Student: What is the target, and where is its site?

Tutor: It is a peptidase S24/S26A/S26B/S26C domain-containing protein from a Gammaproteobacteria bacterium, possibly just one domain of it. The site spans largely hydrophobic strands and neighboring loops and helices rich in charged residues.

Student: The target sequence is MQKDFDKGGCEARAPYVLMVQGDIMEPEFQDGAVIIVDPALPHTHGAYVVADYEGETYFRLFELRDNQMWLVATNKKHVDIEIISQLEVRGVVTQQARSRKLGIKKARHYIKGYEESIAEKEN

The starting design, an 88-residue minibinder, is SDSAVQDIPSLLAELEEMENDFLDALEYLKENASESERESNRLRRESLREFFRMIREIVERAGSGSPEVREFVKSLIREFVNFPVDAQ

Predicted starting complex, target first:
């Protein structure tokens, strides 16, 4: 059963934490990986995104291919999704957190200069 | 015969690691948050701790770390942690 997040959109402007489900984004993101998502960042080519498309929520690599948008699975056992209707991006993944479960000893950062930019905004 | 007993400690250890990984990420967000975001993060952390307490109780009552119990608790965890953190 899916929840409707429409009225929470404005209130979900701060970064938040999600847990990766399944193997679709291996090898970089394994099942149970902890990711931080920033809803205020623009989705650009090469960004990892969390997005709603045709009633489903996806964690994928966002790519532009000849001006066509794609939600790409980095695990090639899974198919890429061509975006031909409304795409609703919830946010951009800024890091994969440390994980005892997965043996990840240091956070992995995906947005250059991000941590510095949010520290400057706080003052 | 000992398989079900071994499965319980393994499942509880996995659950503890998952909880701690998520709490560590929430702590990172707290350190970089505005005043209003810090309160929301505090509520999120409290909610997460209570949720995992309930999950451990489910495992205790089931008395098993079987594949069926693992899949059930993992499905509950996925539904909980992947909702928006925006509290009403």
């Amino acid at each position: 059963m899916q929840k409707d997040f429409d009225k929470g959109g404005c209130e979900a402007r701060a970064p938040y934490v999600l847990m990766v489900q399944g193997d679709i984004m291996e090898p970089e993101f394994q099942d149970g990986a902890v990711i931080i998502v920033d809803p205020a960042l623009p989705h650009t080519h090469g960004a990892y995104v969390v997005a709603d498309y045709e009633g489903e929520t996806y964690f994928r690599l966002f790519e532009l291919r000849d001006n066509q948008m794609w939600l790409v699975a980095t695990n090639k056992k899974h198919v890429d999704i061509e975006i031909i209707s409304q795409l609703e991006v919830r946010g951009v993944v800024t890091q994969q957190a440390r994980s005892r479960k997965l043996g990840i000893k240091k956070a992995r950062h995906y947005i250059k200069g991000y941590e510095e930019s949010i520290a400057e905004k706080e003052n | 015969s000992d398989s079900a007993v071994q499965d319980i400690p393994s499942l509880l250890a996995e659950l503890e690691e998952m909880e701690n990984d998520f709490l560590d990420a929430l702590e990172y967000l707290k350190e970089n948050a505005s005043e209003s975001e810090r309160e929301s993060n505090r509520l999120r952390r409290e909610s997460l701790r209570e949720f995992f307490r309930m999950i451990r109780e489910i495992v205790e009552r089931a008395g098993s770390g079987s594949p069926e119990v693992r899949e059930f608790v993992k499905s509950l965890i996925r539904e909980f942690v992947n909702f928006p953190v925006d509290a009403q």

How should I read the results?

Tutor: Every structure and outcome here is computed, not measured. Each candidate is built on the running best and compared with it, and substitutions always refer to the binder.

Student: What does N82G do?

Tutor: It gives a predicted loss. N82, in helix 3, touches target L18 and hydrogen-bonds to the backbone of M19. With glycine, the complex cannot be placed reliably. Glycine removes that side chain and tends to destabilize helices, and either could matter.

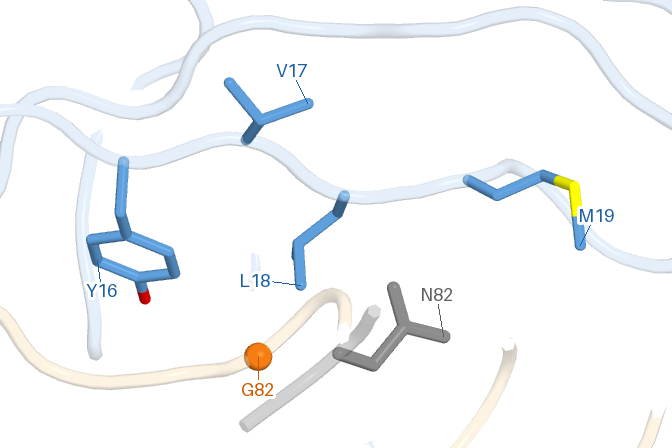
N82G beside target L18 and M19, with the old side chain gray, the new one orange and target residues blue. Only one of the repeated predictions is pictured each time, with dashes for its possible hydrogen bonds; the text follows the consensus of the predictions, so the two can differ.

Student: And L26F?

Tutor: It comes out behind in the prediction. L26, in helix 1, rests against target V17, while the phenylalanine version has no dependable pose. The ring may be too bulky here.

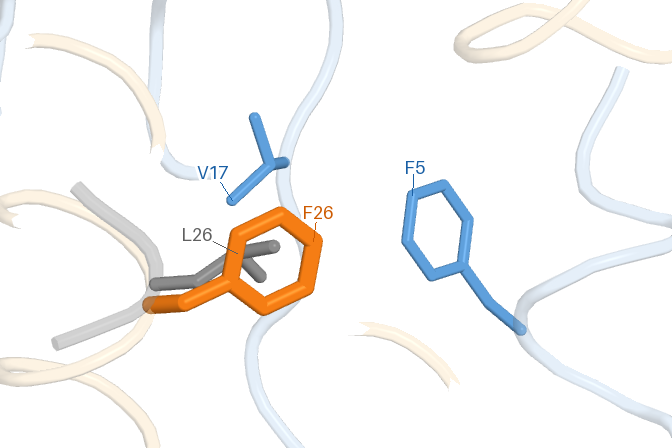
L26F with target F5 and V17.

Student: What about A87F?

Tutor: The predicted effect is positive, and it becomes the running best. Alanine in this tail loop has no lasting contact, whereas phenylalanine reaches target L18, V50, T57, Y58 and F59, probably burying hydrophobic surface. Helix 3 also gains contacts with target L18 and M19, though helix 1 loses some.

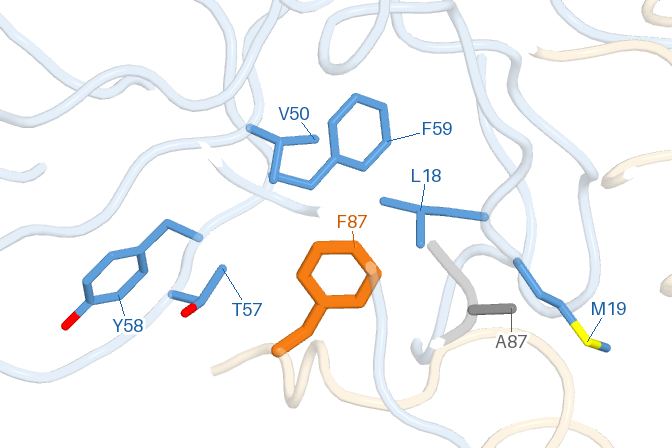
A87F with target L18, V50 and T57 to F59, the old binder overlaid on the new pose.

Student: How does L29M fare?

Tutor: It is inferior by the score. Both side chains meet target P15, Y16, V17 and I36, so the local contacts do not explain it. Further along helix 1, D21 loses its salt bridge to target R100, which may reflect a shift of the helix.

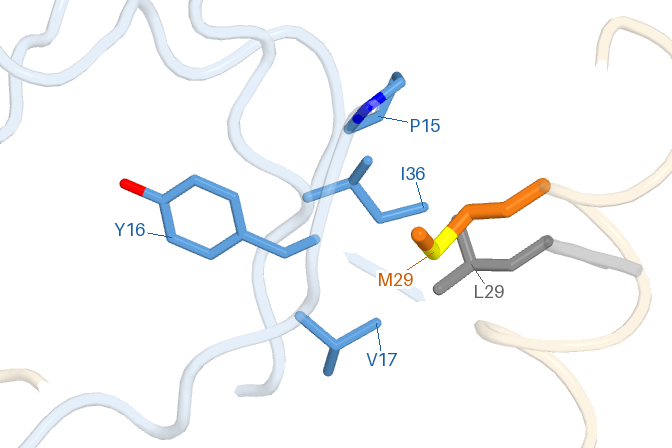
L29M among target P15, Y16, V17 and I36.

Student: And F87I?

Tutor: This is expected to be a stronger binder and takes over as the running best. Isoleucine keeps only target L18 and F59 of the ring's partners, while binder Q88 now meets target T57 and D21 meets target R98. Perhaps the smaller hydrophobic group lets the tail settle better.

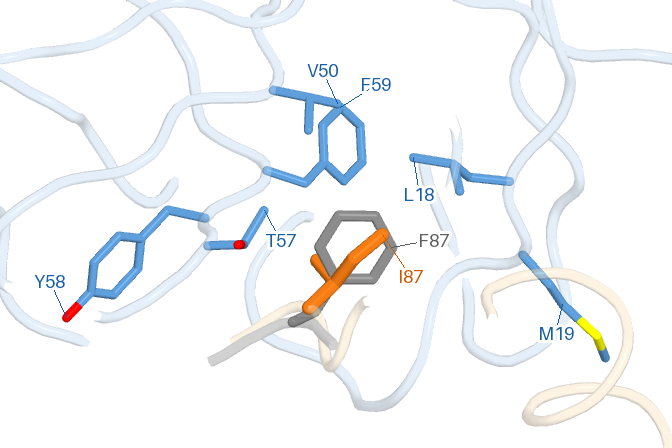
F87I with target L18, V50 and T57 to F59.

Student: What happens with F80L?

Tutor: There is a large predicted loss. F80, in helix 3, lies against target F5, and leucine leaves the binding arrangement uncertain. The aromatic ring may support that contact, the binder's own core, or both.

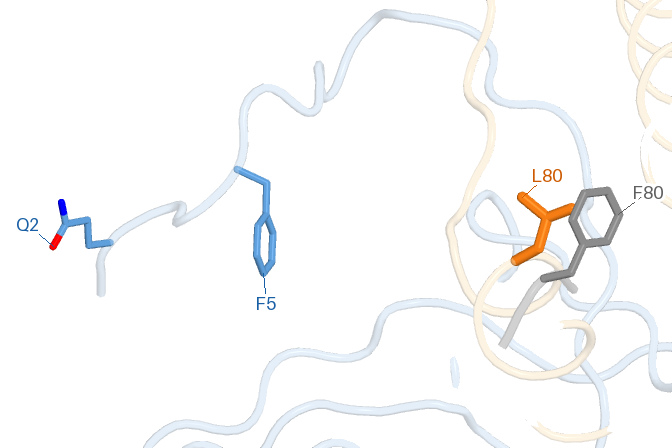
F80L near target Q2 and F5.

Student: What about D24E/F83Q/V85I together?

Tutor: That candidate comes out far behind in the prediction. E24 forms salt bridges with target R98 and R100, which aspartate only grazes. I85 adds target L18 and R90 to valine's T57 contact, and neither residue at 83 holds a contact. However, D21 loses its salt bridge to target R98, and Y28 its hydrogen bond to target Q95. No single substitution can be blamed from this alone.

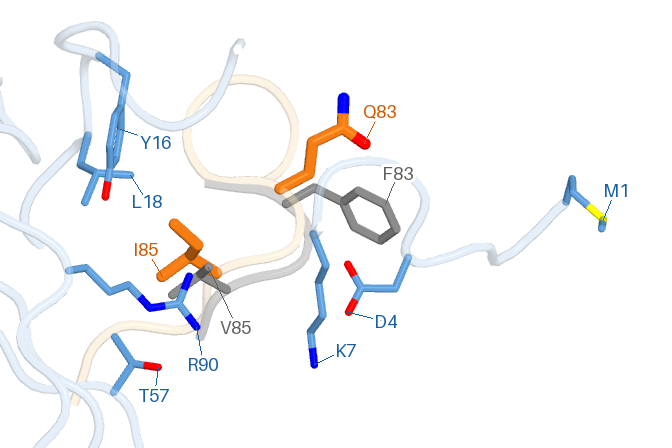
V85I and F83Q with target residues including Y16, L18, T57 and R90.

Student: And R38K?

Tutor: The prediction is essentially unchanged, so the running best stays. Neither basic residue at this helix 2 position engages the target steadily. Some contacts drop out elsewhere, including those of I87, with no evident cost.

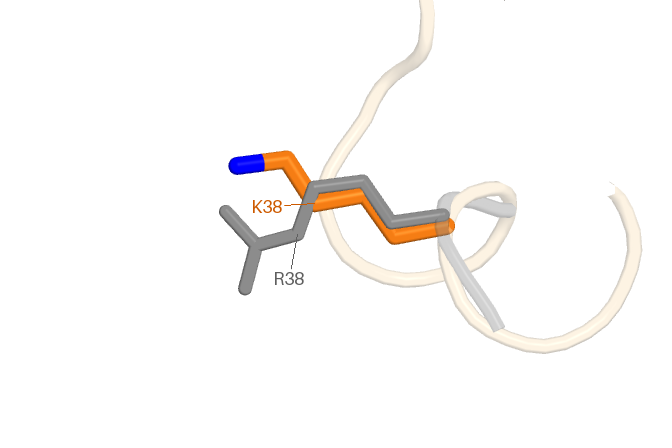
R38K, with no target residue close enough to draw.

Student: What does D21E do?

Tutor: It is expected to be a much weaker binder. D21, in helix 1, touches target R98 and S99, forms salt bridges with R98 and R100, and hydrogen-bonds to the R100 backbone. Glutamate yields no trustworthy pose. Since the charge is the same, side-chain length probably matters.

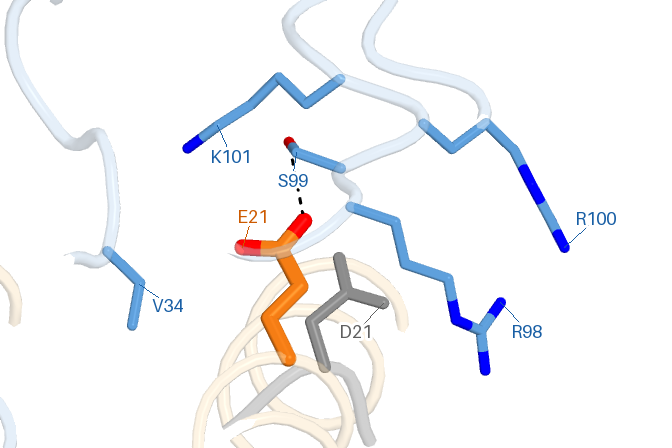
D21E beside target R98, S99, R100 and K101.

Student: How about N32R?

Tutor: It brings a predicted gain and is the new running best. Asparagine at this helix 1 position has no stable partner, but arginine reaches target I118. Its long hydrocarbon stem plausibly extends the interface.

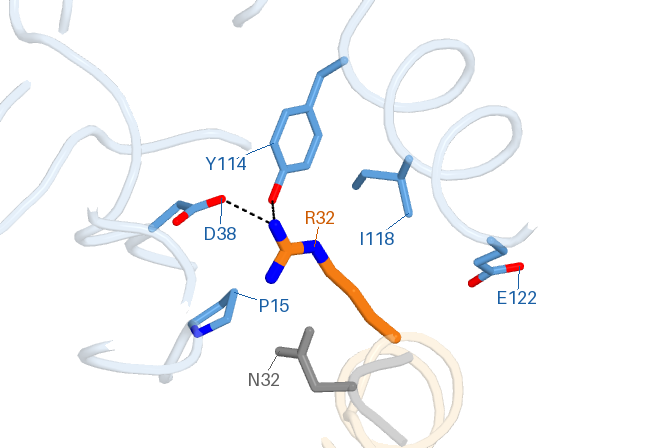
N32R with target Y114, I118 and E122, the old binder overlaid on the new pose.

Student: And S34E?

Tutor: The predicted effect is neutral, and it is not kept. Neither serine nor glutamate in this loop makes a persistent target contact.

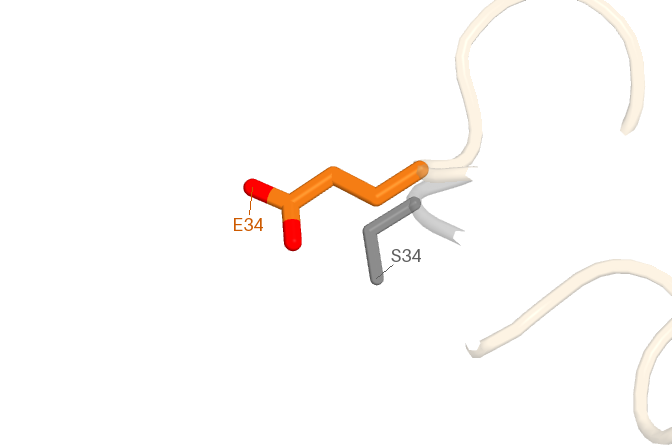
S34E, with no target residue within drawing range.

Student: What about E17L?

Tutor: It is about level by the score and is not adopted. Both residues touch target R100 from helix 1, suggesting that this contact does not need a negative charge.

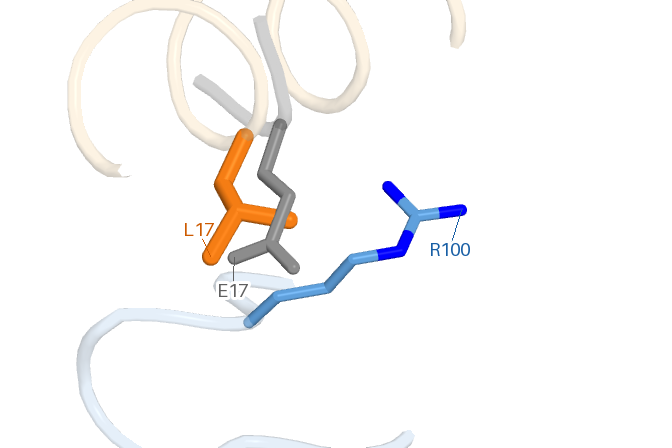
E17L next to target R100.

Student: What does D24E do alone?

Tutor: Its predicted effect is negative. D24 has no steady contact in the running best, while E24 gains a salt bridge to target R98. The contacts do not explain the loss, but they show that an added salt bridge need not help.

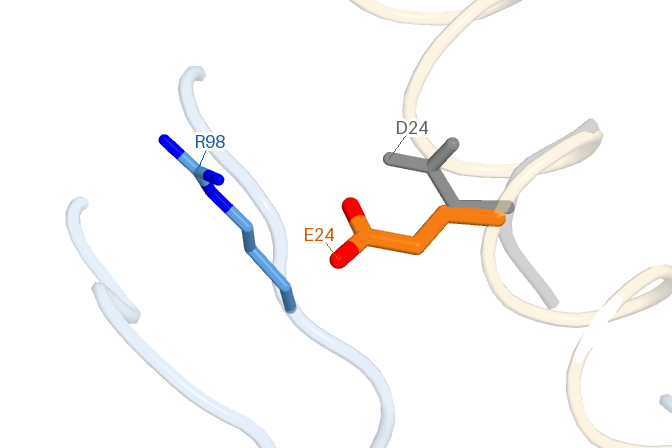
D24E next to target R98.

Student: And L29G?

Tutor: It is far inferior by the score. Leucine's contacts with target P15, Y16 and I36 vanish, as do the hydrogen bonds from neighboring Y28 to target Q95 and E115. Given the methionine result too, leucine's particular shape probably helps seat helix 1.

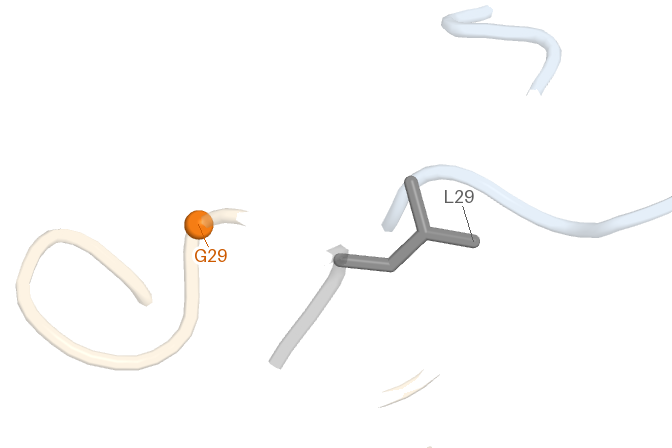
L29G, with the old binder overlaid on the new pose and no target residue near enough to draw.

Student: How does V85I fare alone?

Tutor: It comes out even in the prediction, so valine stays. Isoleucine keeps target T57 and adds Y16, L18 and R90, without apparent benefit. That makes it a less likely cause of the earlier combined loss, although the background now differs.

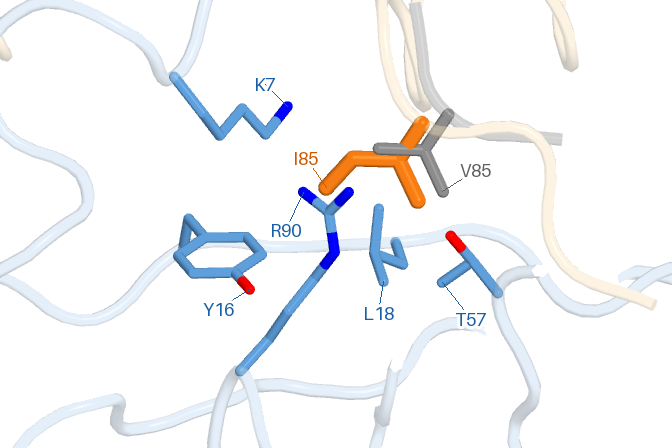
V85I with target Y16, L18, T57 and R90.

Student: What about S34E/E37Y/N41Y?

Tutor: It comes out ahead in the prediction, and all three substitutions enter the running best. E34 just brushes target K121. In helix 2, Y37 rests on target A14, where glutamate made only glancing contact, and Y41 hydrogen-bonds to the target P15 backbone, where asparagine had no partner. Binder F22 and L26 also gain contact with target V17. S34E alone was neutral, so the tyrosines are the likelier cause, but their contributions cannot be separated.

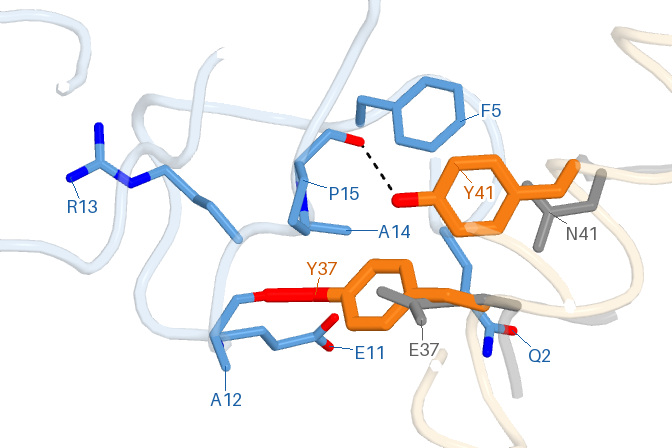
E37Y and N41Y with target F5 and E11 to P15.

Student: And D24E/K74Y/I87F?

Tutor: There is no clear predicted gain or loss, and the running best stands. E24, unlike D24, forms a salt bridge with target R100. Y74, in helix 3, touches target K101, replacing a lysine that pairs with target D31 but sits near K101's like charge. F87 regains the broader hydrophobic patch, while Q88 loses contacts with target T57 and R60. Opposing effects may cancel.

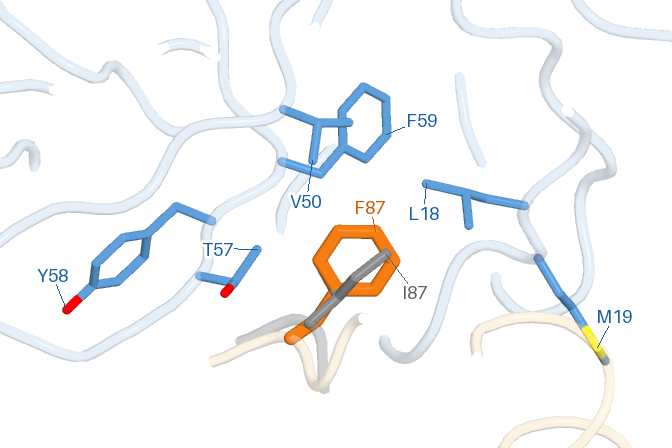
I87F with target L18, V50 and T57 to F59.

Student: Which design is best overall?

Tutor: The one carrying N32R/S34E/E37Y/N41Y/A87I. It is far superior to the start by the score, with a confidently predicted interface.

Its sequence is SDSAVQDIPSLLAELEEMENDFLDALEYLKERAEESYRESYRLRRESLREFFRMIREIVERAGSGSPEVREFVKSLIREFVNFPVDIQ

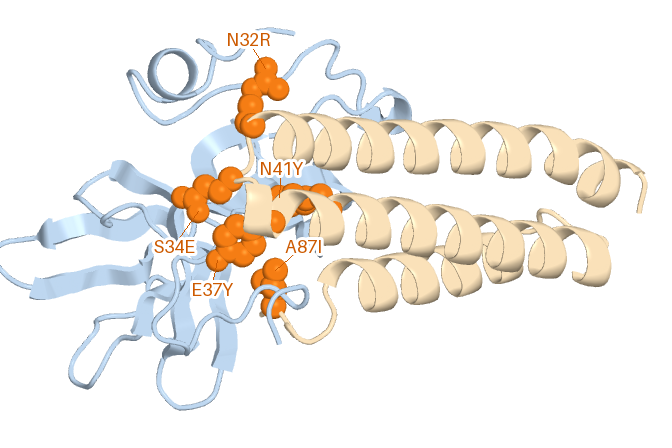
The final complex, with the target pale blue, the binder pale orange and side chains that differ from the start as orange spheres.

Student: So what does this target want from a binder?

Tutor: The predictions favor hydrophobic cover for the target stretch from P15 to M19, supplied by binder F22, L26, L29 and V81, with leucine preferred at 26 and 29. They favor keeping F80 and placing a sizable hydrophobic residue at 87 against target L18 and F59, with isoleucine ahead in the direct comparison.

Around this, they favor a short acidic D21 at target R98 to R100, N82 bonding to the M19 backbone, and a long R32 reaching I118. Tyrosines at 37 and 41 near target A14 and P15 are supported only as part of a combination. Y28 bonds to target Q95 and E115, and Q88 to the strand around T57, though neither is substituted here.

The predictions argue against glycine at 29 or 82, a phenylalanine ring at 26, and lengthening aspartate to glutamate at 21 or, on its own, at 24. Extra contacts or salt bridges do not by themselves make a design better.